The target was a PAS domain-containing protein from Bacillota, with this sequence: MSDTEYFDFFKGIVDSEEGPIVICNLDYRIVYANPAANTYYSTVSPLEGKLLESLMDEEMMSKVVMSVEWFKEDKKNNKVYALHDSKHNVDMYILAIRKHNEKLIGFYGRREDRNPDRGRQFDLD

The starting nanobody, numbered sequentially along its chain, was: QLQLVESGGGLVQAGGSMRLSCAASRNIFPLSTGWHRQAPGKQRELVAKIFVHKIDYADSVKGRFTISRDNTKNTVYLQMNSLKVEDTAVYYCAAYRRISKQTYWGQGTQVTVSS

Computed backbone of the complex, before any changes:
Amino acid sequence: MSDTEYFDFFKGIVDSEEGPIVICNLDYRIVYANPAANTYYSTVSPLEGKLLESLMDEEMMSKVVMSVEWFKEDKKNNKVYALHDSKHNVDMYILAIRKHNEKLIGFYGRREDRNPDRGRQFDLD
Amino acid sequence: QLQLVESGGGLVQAGGSMRLSCAASRNIFPLSTGWHRQAPGKQRELVAKIFVHKIDYADSVKGRFTISRDNTKNTVYLQMNSLKVEDTAVYYCAAYRRISKQTYWGQGTQVTVSS
Repeated sequence: MSDTEYFDFFKGIVDSEEGPIVICNLDYRIVYANPAANTYYSTVSPLEGKLLESLMDEEMMSKVVMSVEWFKEDKKNNKVYALHDSKHNVDMYILAIRKHNEKLIGFYGRREDRNPDRGRQFDLD
Repeated sequence: QLQLVESGGGLVQAGGSMRLSCAASRNIFPLSTGWHRQAPGKQRELVAKIFVHKIDYADSVKGRFTISRDNTKNTVYLQMNSLKVEDTAVYYCAAYRRISKQTYWGQGTQVTVSS
């Protein structure tokens, strides 16, 4: 399998996620945002290439920067619980991105919807 | 505790240049950092600040002063060009941690611009 085919597979997984995913380098520039993220931040979309601070206020940006500085302190520091949005019952996380040599190369944000799924399970029979 | 130490001030003739340095005892990249100044009988005013990529200048110094930082040295700089007598003031380094709402100040360095 070529590197391009691997890239397409992994990108497909990220793009399939219902929640917004924003991926940044260590200069706080957005290098990729999945379709859900571009929908969620539609007033500033498209997100790729933009500075992360264009999406969020200084308070949230301060939390992101402190989280990334914490990731730099130890390779075991990889996930921060950034906030709970009680209105939507959503948890927000900031996560480290590392190479196989454990070198920090970036970070990403994702959301976890804590509401129970109210749809019916798919029944094949 | 974060400590900030300014250096580089002194006497300079109008039209001249001067560079101020602010050495921090700890990493200041997560903080909004910058420079304020206070002339005699006036309130302290913002001169320049930097947070991540955002840089703000007071209108009175725009185009003449440049803020920069070296994160490897925990140092913030203020390059002041085309100095005017009205730039005479004590210049203070400041760092603001928004999460805790704490502001840290240096002791100040005098800049005197003579005509």

All the structures and effects I describe were computed rather than measured, so real binding may differ.

The first trial combined F51H, K54L and R98G in the binder. F51 had rested against target E58, M61 and S62, K54 had made a backbone hydrogen bond to target E53, and R98 had touched target E59 and formed a salt bridge with E58. The predicted outcome was a loss of affinity, so the starting design remained the current lead. The variant could not be placed reliably on the target, and no single substitution could be blamed.

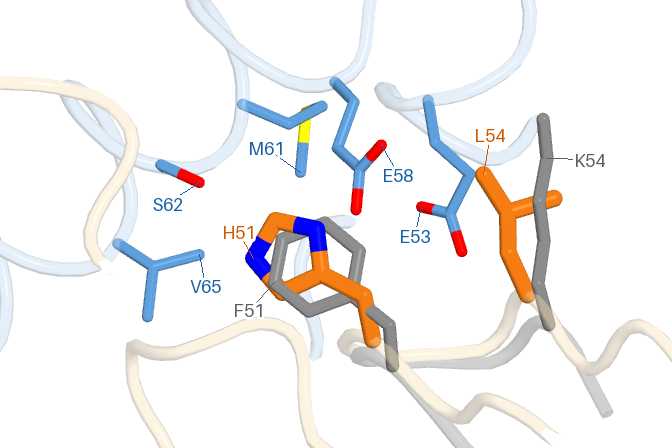
Binder substitutions F51H and K54L near target E53, E58, M61 and S62, with old side chains in gray, new ones in orange and target residues in blue. The close-ups each come from a single predicted structure, whose polar contacts are dashed; the discussion ignores those that don't recur across predictions.

Next came F29A in the binder's CDR1 loop, removing a ring that had leaned on target Y28 and V65. Predicted binding was greatly improved, and this variant became the current lead. The alanine and binder N27 both packed against target E69, while binder P30 gained a backbone hydrogen bond to target S62. The smaller side chain probably let the loop settle better against the target's helix.

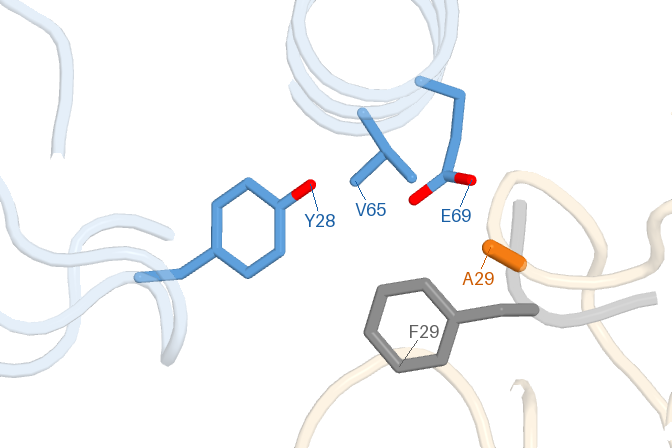
Binder substitution F29A beside target Y28, V65 and E69.

With F29A carried forward, I99L reshaped a CDR3 side chain that touched target K63 and M66. The variant was predicted to engage the target about as strongly as the current lead did, and was set aside. Leucine also reached target E59 and S62, but binder K54 lost a salt bridge with target E58, perhaps offsetting any benefit.

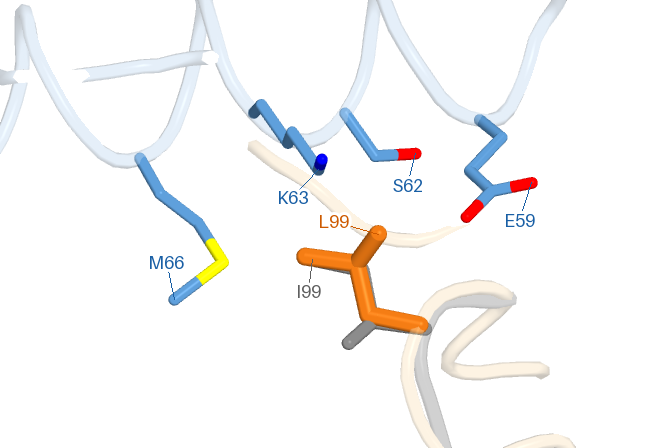
Binder substitution I99L among target E59, S62, K63 and M66.

R97N replaced a CDR3 arginine that had no lasting contact with the target. The modelled complex was tighter, and the variant became the current lead, now carrying F29A and R97N. The asparagine made no lasting contact either, and binder R98 stopped packing against target E59, so the contacts did not explain the gain.

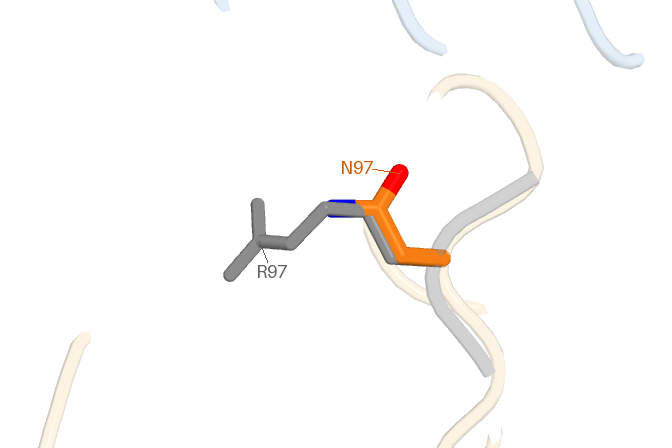
Binder substitution R97N, with no target residue close enough to draw.

F51W enlarged the CDR2 ring that lay against target E58, M61 and S62. With this substitution, binding was expected to fall sharply relative to the current lead. Tryptophan kept target E58 and M61 but lost S62, and binder P30 lost its hydrogen bond to that same serine. The larger ring apparently fitted poorly enough to disturb the neighbouring loop.

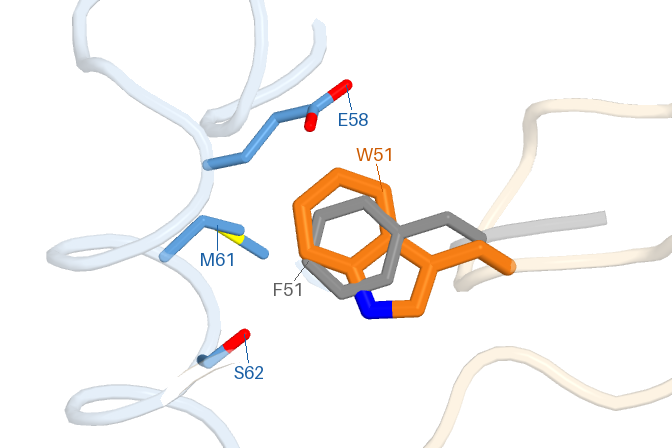
Binder substitution F51W against target E58, M61 and S62.

T103E put a negative charge at a CDR3 position with no regular partner on the target. Predicted affinity was roughly maintained, and the current lead stood. The glutamate found no partner either, which probably explained why its charge mattered so little.

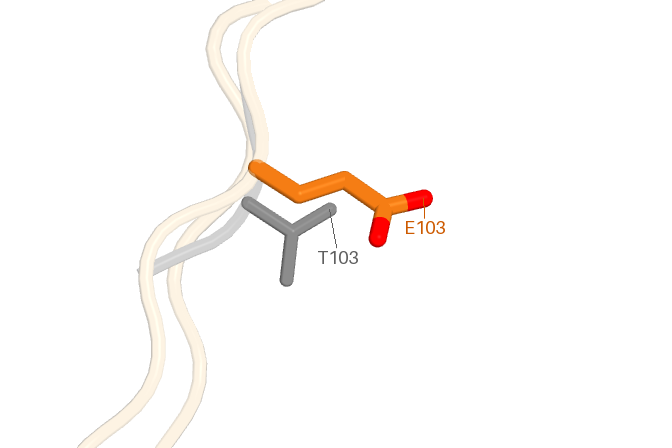
Binder substitution T103E, with no target residue within drawing distance.

I99V shortened the isoleucine that, in the current lead, touched target S62, K63 and M66. The prediction was essentially no change in affinity, and isoleucine stayed. Valine gave up target S62 but held K63 and M66. Isoleucine, leucine and valine all kept those two partners, suggesting that nonpolar contact with the methionine and the lysine's carbon chain tolerated several shapes.

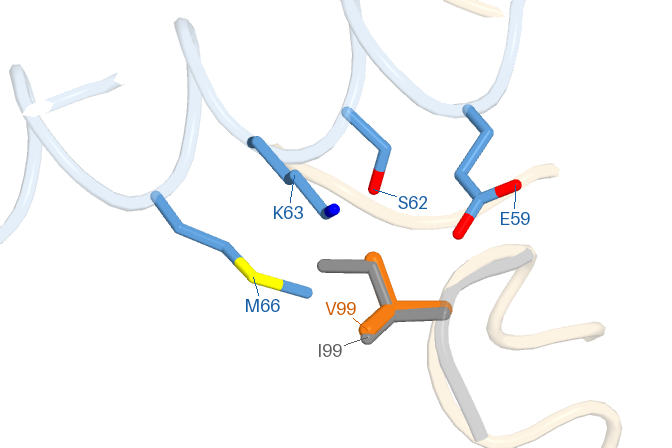
Binder substitution I99V near target E59, S62, K63 and M66.

The next trial joined F51L, H53R and K101N. Binder F51 had covered target E58, M61 and S62, while K101 had only grazed target E59. Binder H53 had nestled against target D27, L51 and E53, hydrogen bonding to both acids and to the backbone of D27. Predicted binding was severely impaired.

The arginine formed salt bridges with both acids, and binder S32 and K49 picked up contacts with target E58. However, the new leucine and binder I99 both lost target S62, and the asparagine made no lasting contact. Poorer packing may have outweighed the added charge pairs, though the three substitutions could not be judged separately.

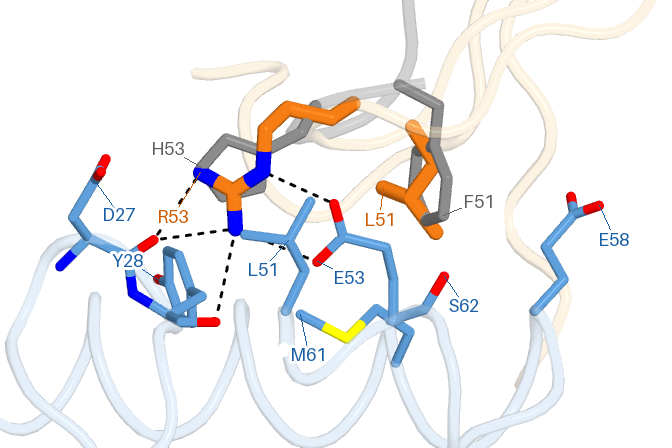
Binder substitutions H53R and F51L with target D27, Y28, L51, E53, E58, M61 and S62.

H53Y changed only that histidine, with its hydrogen bonds to target D27 and E53. The variant was predicted to engage the target far less strongly than the current lead did. Tyrosine still lay against target D27 and L51, but only the backbone hydrogen bond to E53 survived, and binder V52 lost its packing on that glutamate. Histidine's compact ring, with its two nitrogens, seemed to bridge the acids in a way tyrosine could not.

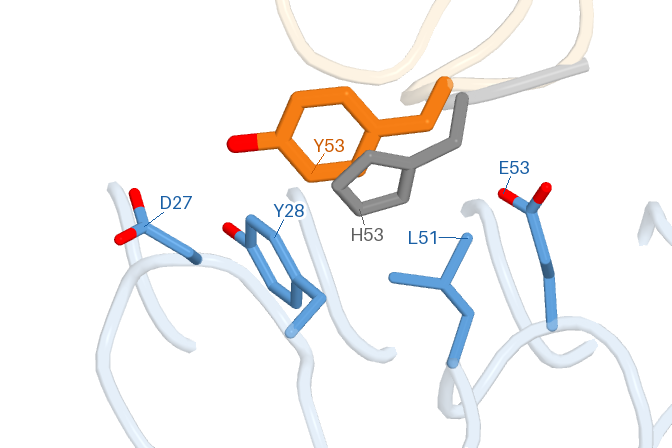
Binder substitution H53Y beside target D27, Y28, L51 and E53.

V52D, H53L and K54I then rewrote a stretch of CDR2. V52 had touched target Y28, E53 and M61, H53 had bonded to target D27 and E53, and K54 had paired with target E58. The complex was predicted to be much weaker than the current lead's. No dependable binding geometry emerged, though putting an aspartate near target E53 while removing polar partners for the target's acids was a plausible cause.

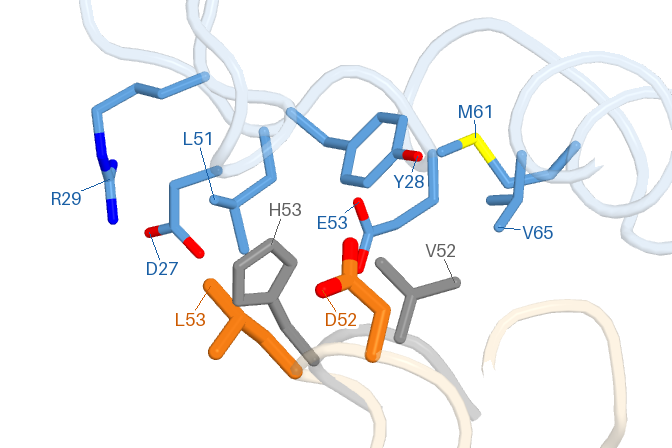
Binder substitutions V52D and H53L laid onto the current lead's pose, near target D27, Y28, E53 and M61.

Another trial spanned all three loops with A29V, K54H and I99L. The alanine had touched target E69, the lysine had paired with target E58, and the isoleucine had met target S62, K63 and M66. Binding was expected to decrease relative to the current lead. Valine kept its partner and leucine traded target S62 for E59, but histidine only brushed target E53 and E58, and binder P30 lost its hydrogen bond to target S62. Since I99L alone had been neutral earlier, the other two substitutions were the likelier causes.

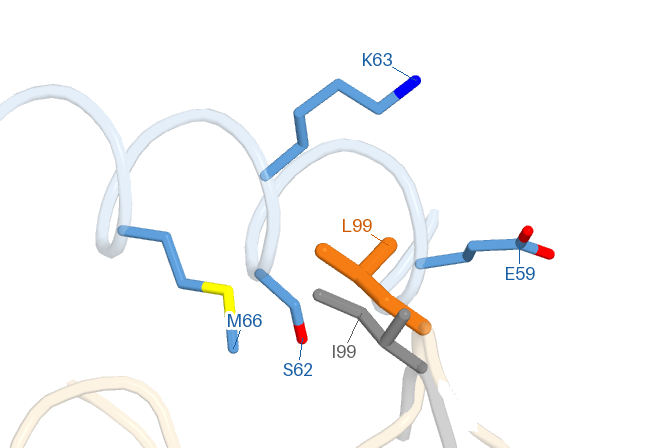
Binder substitution I99L with target E59, S62, K63 and M66.

A29H put a ring where the binder's alanine had touched target E69. The variant's predicted affinity decreased. Histidine reached target Y28 and V65, as the original phenylalanine had, and even hydrogen bonded to E69. Both rings thus fared worse than alanine despite touching more of the target, which suggested that bulk carried a cost here.

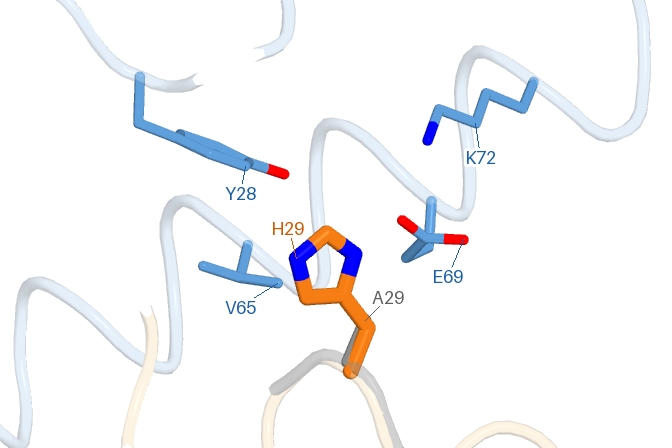
Binder substitution A29H near target Y28, V65, E69 and K72.

N27G removed a CDR1 side chain that packed against target E69 and hydrogen bonded to it. The predicted outcome was little change in affinity, and the current lead was kept. Glycine made no lasting contact, so the asparagine's bond was probably worth little, as often happens when water can take over.

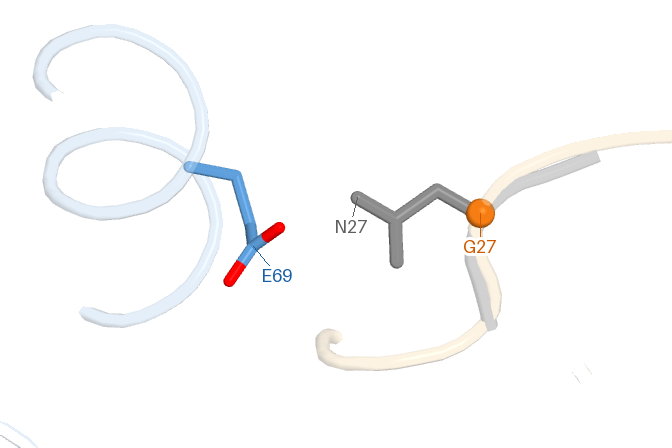
Binder substitution N27G beside target E69.

F51K exchanged the ring lying on target E58, M61 and S62 for a flexible, positively charged chain. Binding was predicted to be badly impaired, and the binder found no convincing position. Although target E58 offered an opposite charge, this patch seemed to need the flat, nonpolar face of phenylalanine.

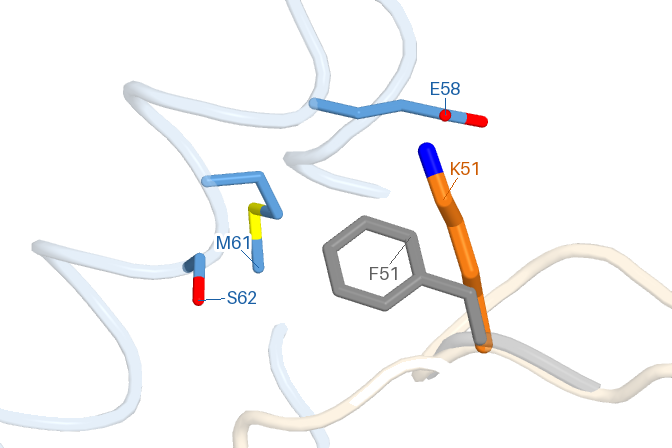
Binder substitution F51K laid onto the current lead's pose, beside target E58, M61 and S62.

V52F enlarged the valine tucked among target Y28, E53 and M61. In the prediction, this variant engaged the target far more weakly than the current lead did. Its placement was too uncertain to read contacts from, but a space that suited valine may simply have been too small for a ring.

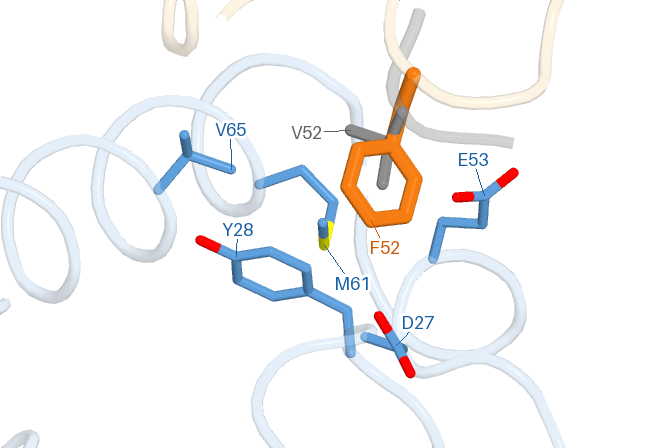
Binder substitution V52F among target D27, Y28, E53, M61 and V65.

H53F put a nonpolar ring in place of the histidine bonded to target D27 and E53. The modelled complex was much less tight than the current lead's. Phenylalanine lay against target D27, Y28 and L51 without any hydrogen bonds, and binder V52 again lost target E53. As with tyrosine, aromatic packing apparently could not replace histidine's polar contacts.

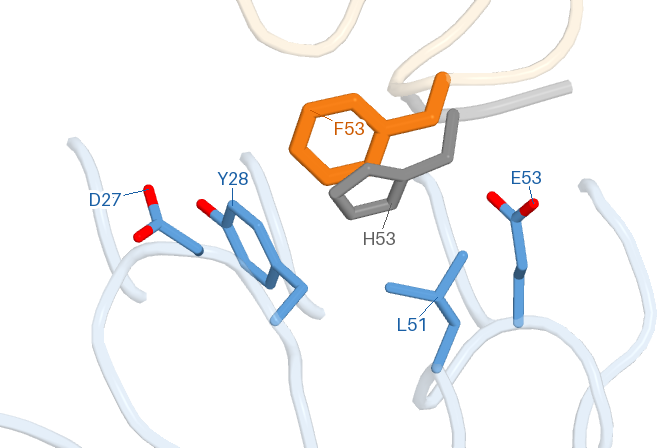
Binder substitution H53F beside target D27, Y28, L51 and E53.

F51N, R98Q and K101T came together, replacing the ring on target E58, M61 and S62, the arginine paired with target E58, and the lysine grazing target E59. Binding was expected to drop steeply relative to the current lead. No reliable arrangement emerged. Losing the ring was a plausible cause, given the other variants at binder position 51, but this trial did not isolate it.

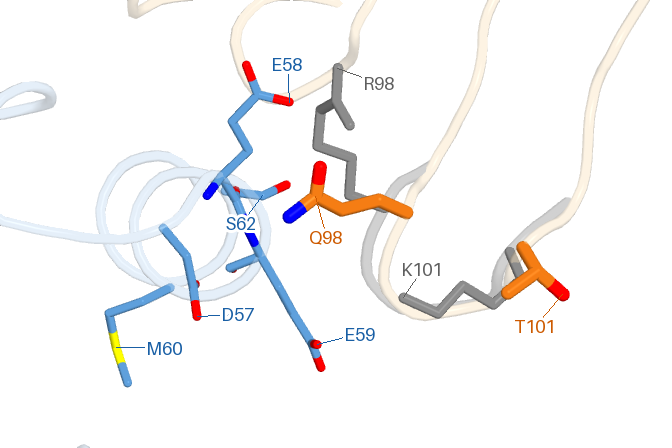
Binder substitutions R98Q and K101T laid onto the current lead's pose, near target E58, E59 and S62.

A29F, F51V and R98M altered the alanine beside target E69, the ring on target E58, M61 and S62, and the arginine paired with target E58. Predicted affinity decreased greatly, and the binder's position was again uncertain. Restoring bulk at binder position 29 and removing the ring at 51 could both have contributed.

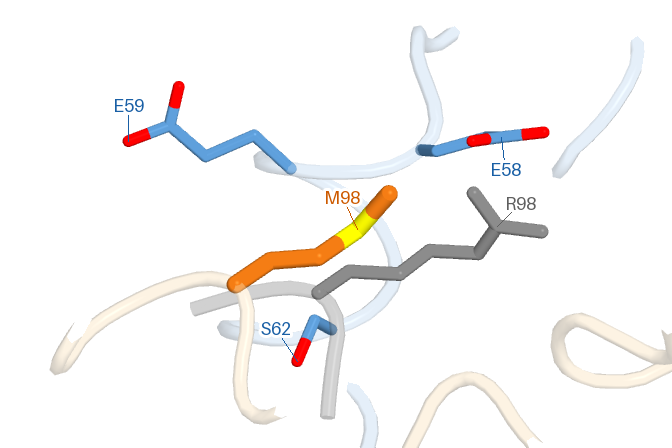
Binder substitution R98M near target E58, E59 and S62.

L31Y, N97D and R98P changed two binder residues without lasting target contacts, along with the arginine that packed against target E58 and formed a salt bridge with it. The predicted outcome was a gain of affinity, and this variant became the current lead. Proline rested against target E58 and S62, aspartate brushed S62, and tyrosine made no lasting contact. The salt bridge was evidently dispensable in this combination. Proline may have stiffened CDR3 in a useful shape, but the gain belonged to the three substitutions together.

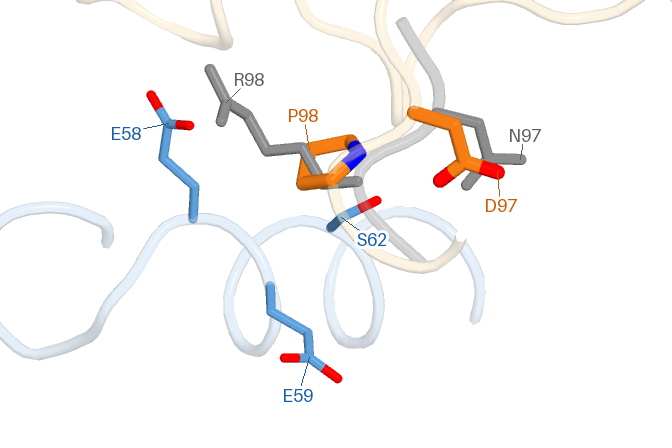
Binder substitutions R98P and N97D near target E58, E59 and S62.

That variant was the best overall, predicted to bind far more strongly than the start. It carried F29A, L31Y, R97D (by way of asparagine) and R98P, giving this sequence: QLQLVESGGGLVQAGGSMRLSCAASRNIAPYSTGWHRQAPGKQRELVAKIFVHKIDYADSVKGRFTISRDNTKNTVYLQMNSLKVEDTAVYYCAAYDPISKQTYWGQGTQVTVSS

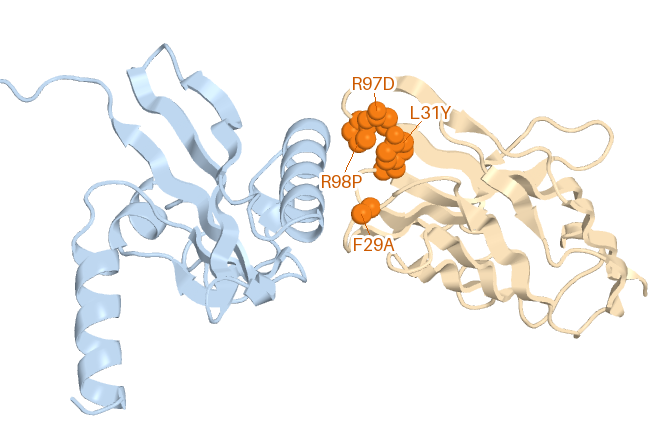
The whole final complex, with the target in pale blue, the binder in pale orange and side chains that differ from the start as orange spheres.

So what did this target want from a binder? Above all, the predictions favored a precise CDR2: phenylalanine at 51 against target E58, M61 and S62, a compact valine at 52 beside target Y28 and M61, and histidine at 53 to hydrogen bond with target D27 and E53. Lysine at binder position 54 seemed worth keeping, although it was never changed alone.

In CDR1 they favored a small residue at 29, with binder P30 hydrogen bonding to target S62, while the side chain at 27 was dispensable. In CDR3 they accepted any of three branched nonpolar residues at 99, near target K63, and favored aspartate at 97 and proline at 98 when accompanied by tyrosine at 31. They argued against rings at binder positions 29 and 52, against replacing F51 or H53, and against trading a well-fitted side chain for a positive charge merely because the target's surface was acidic.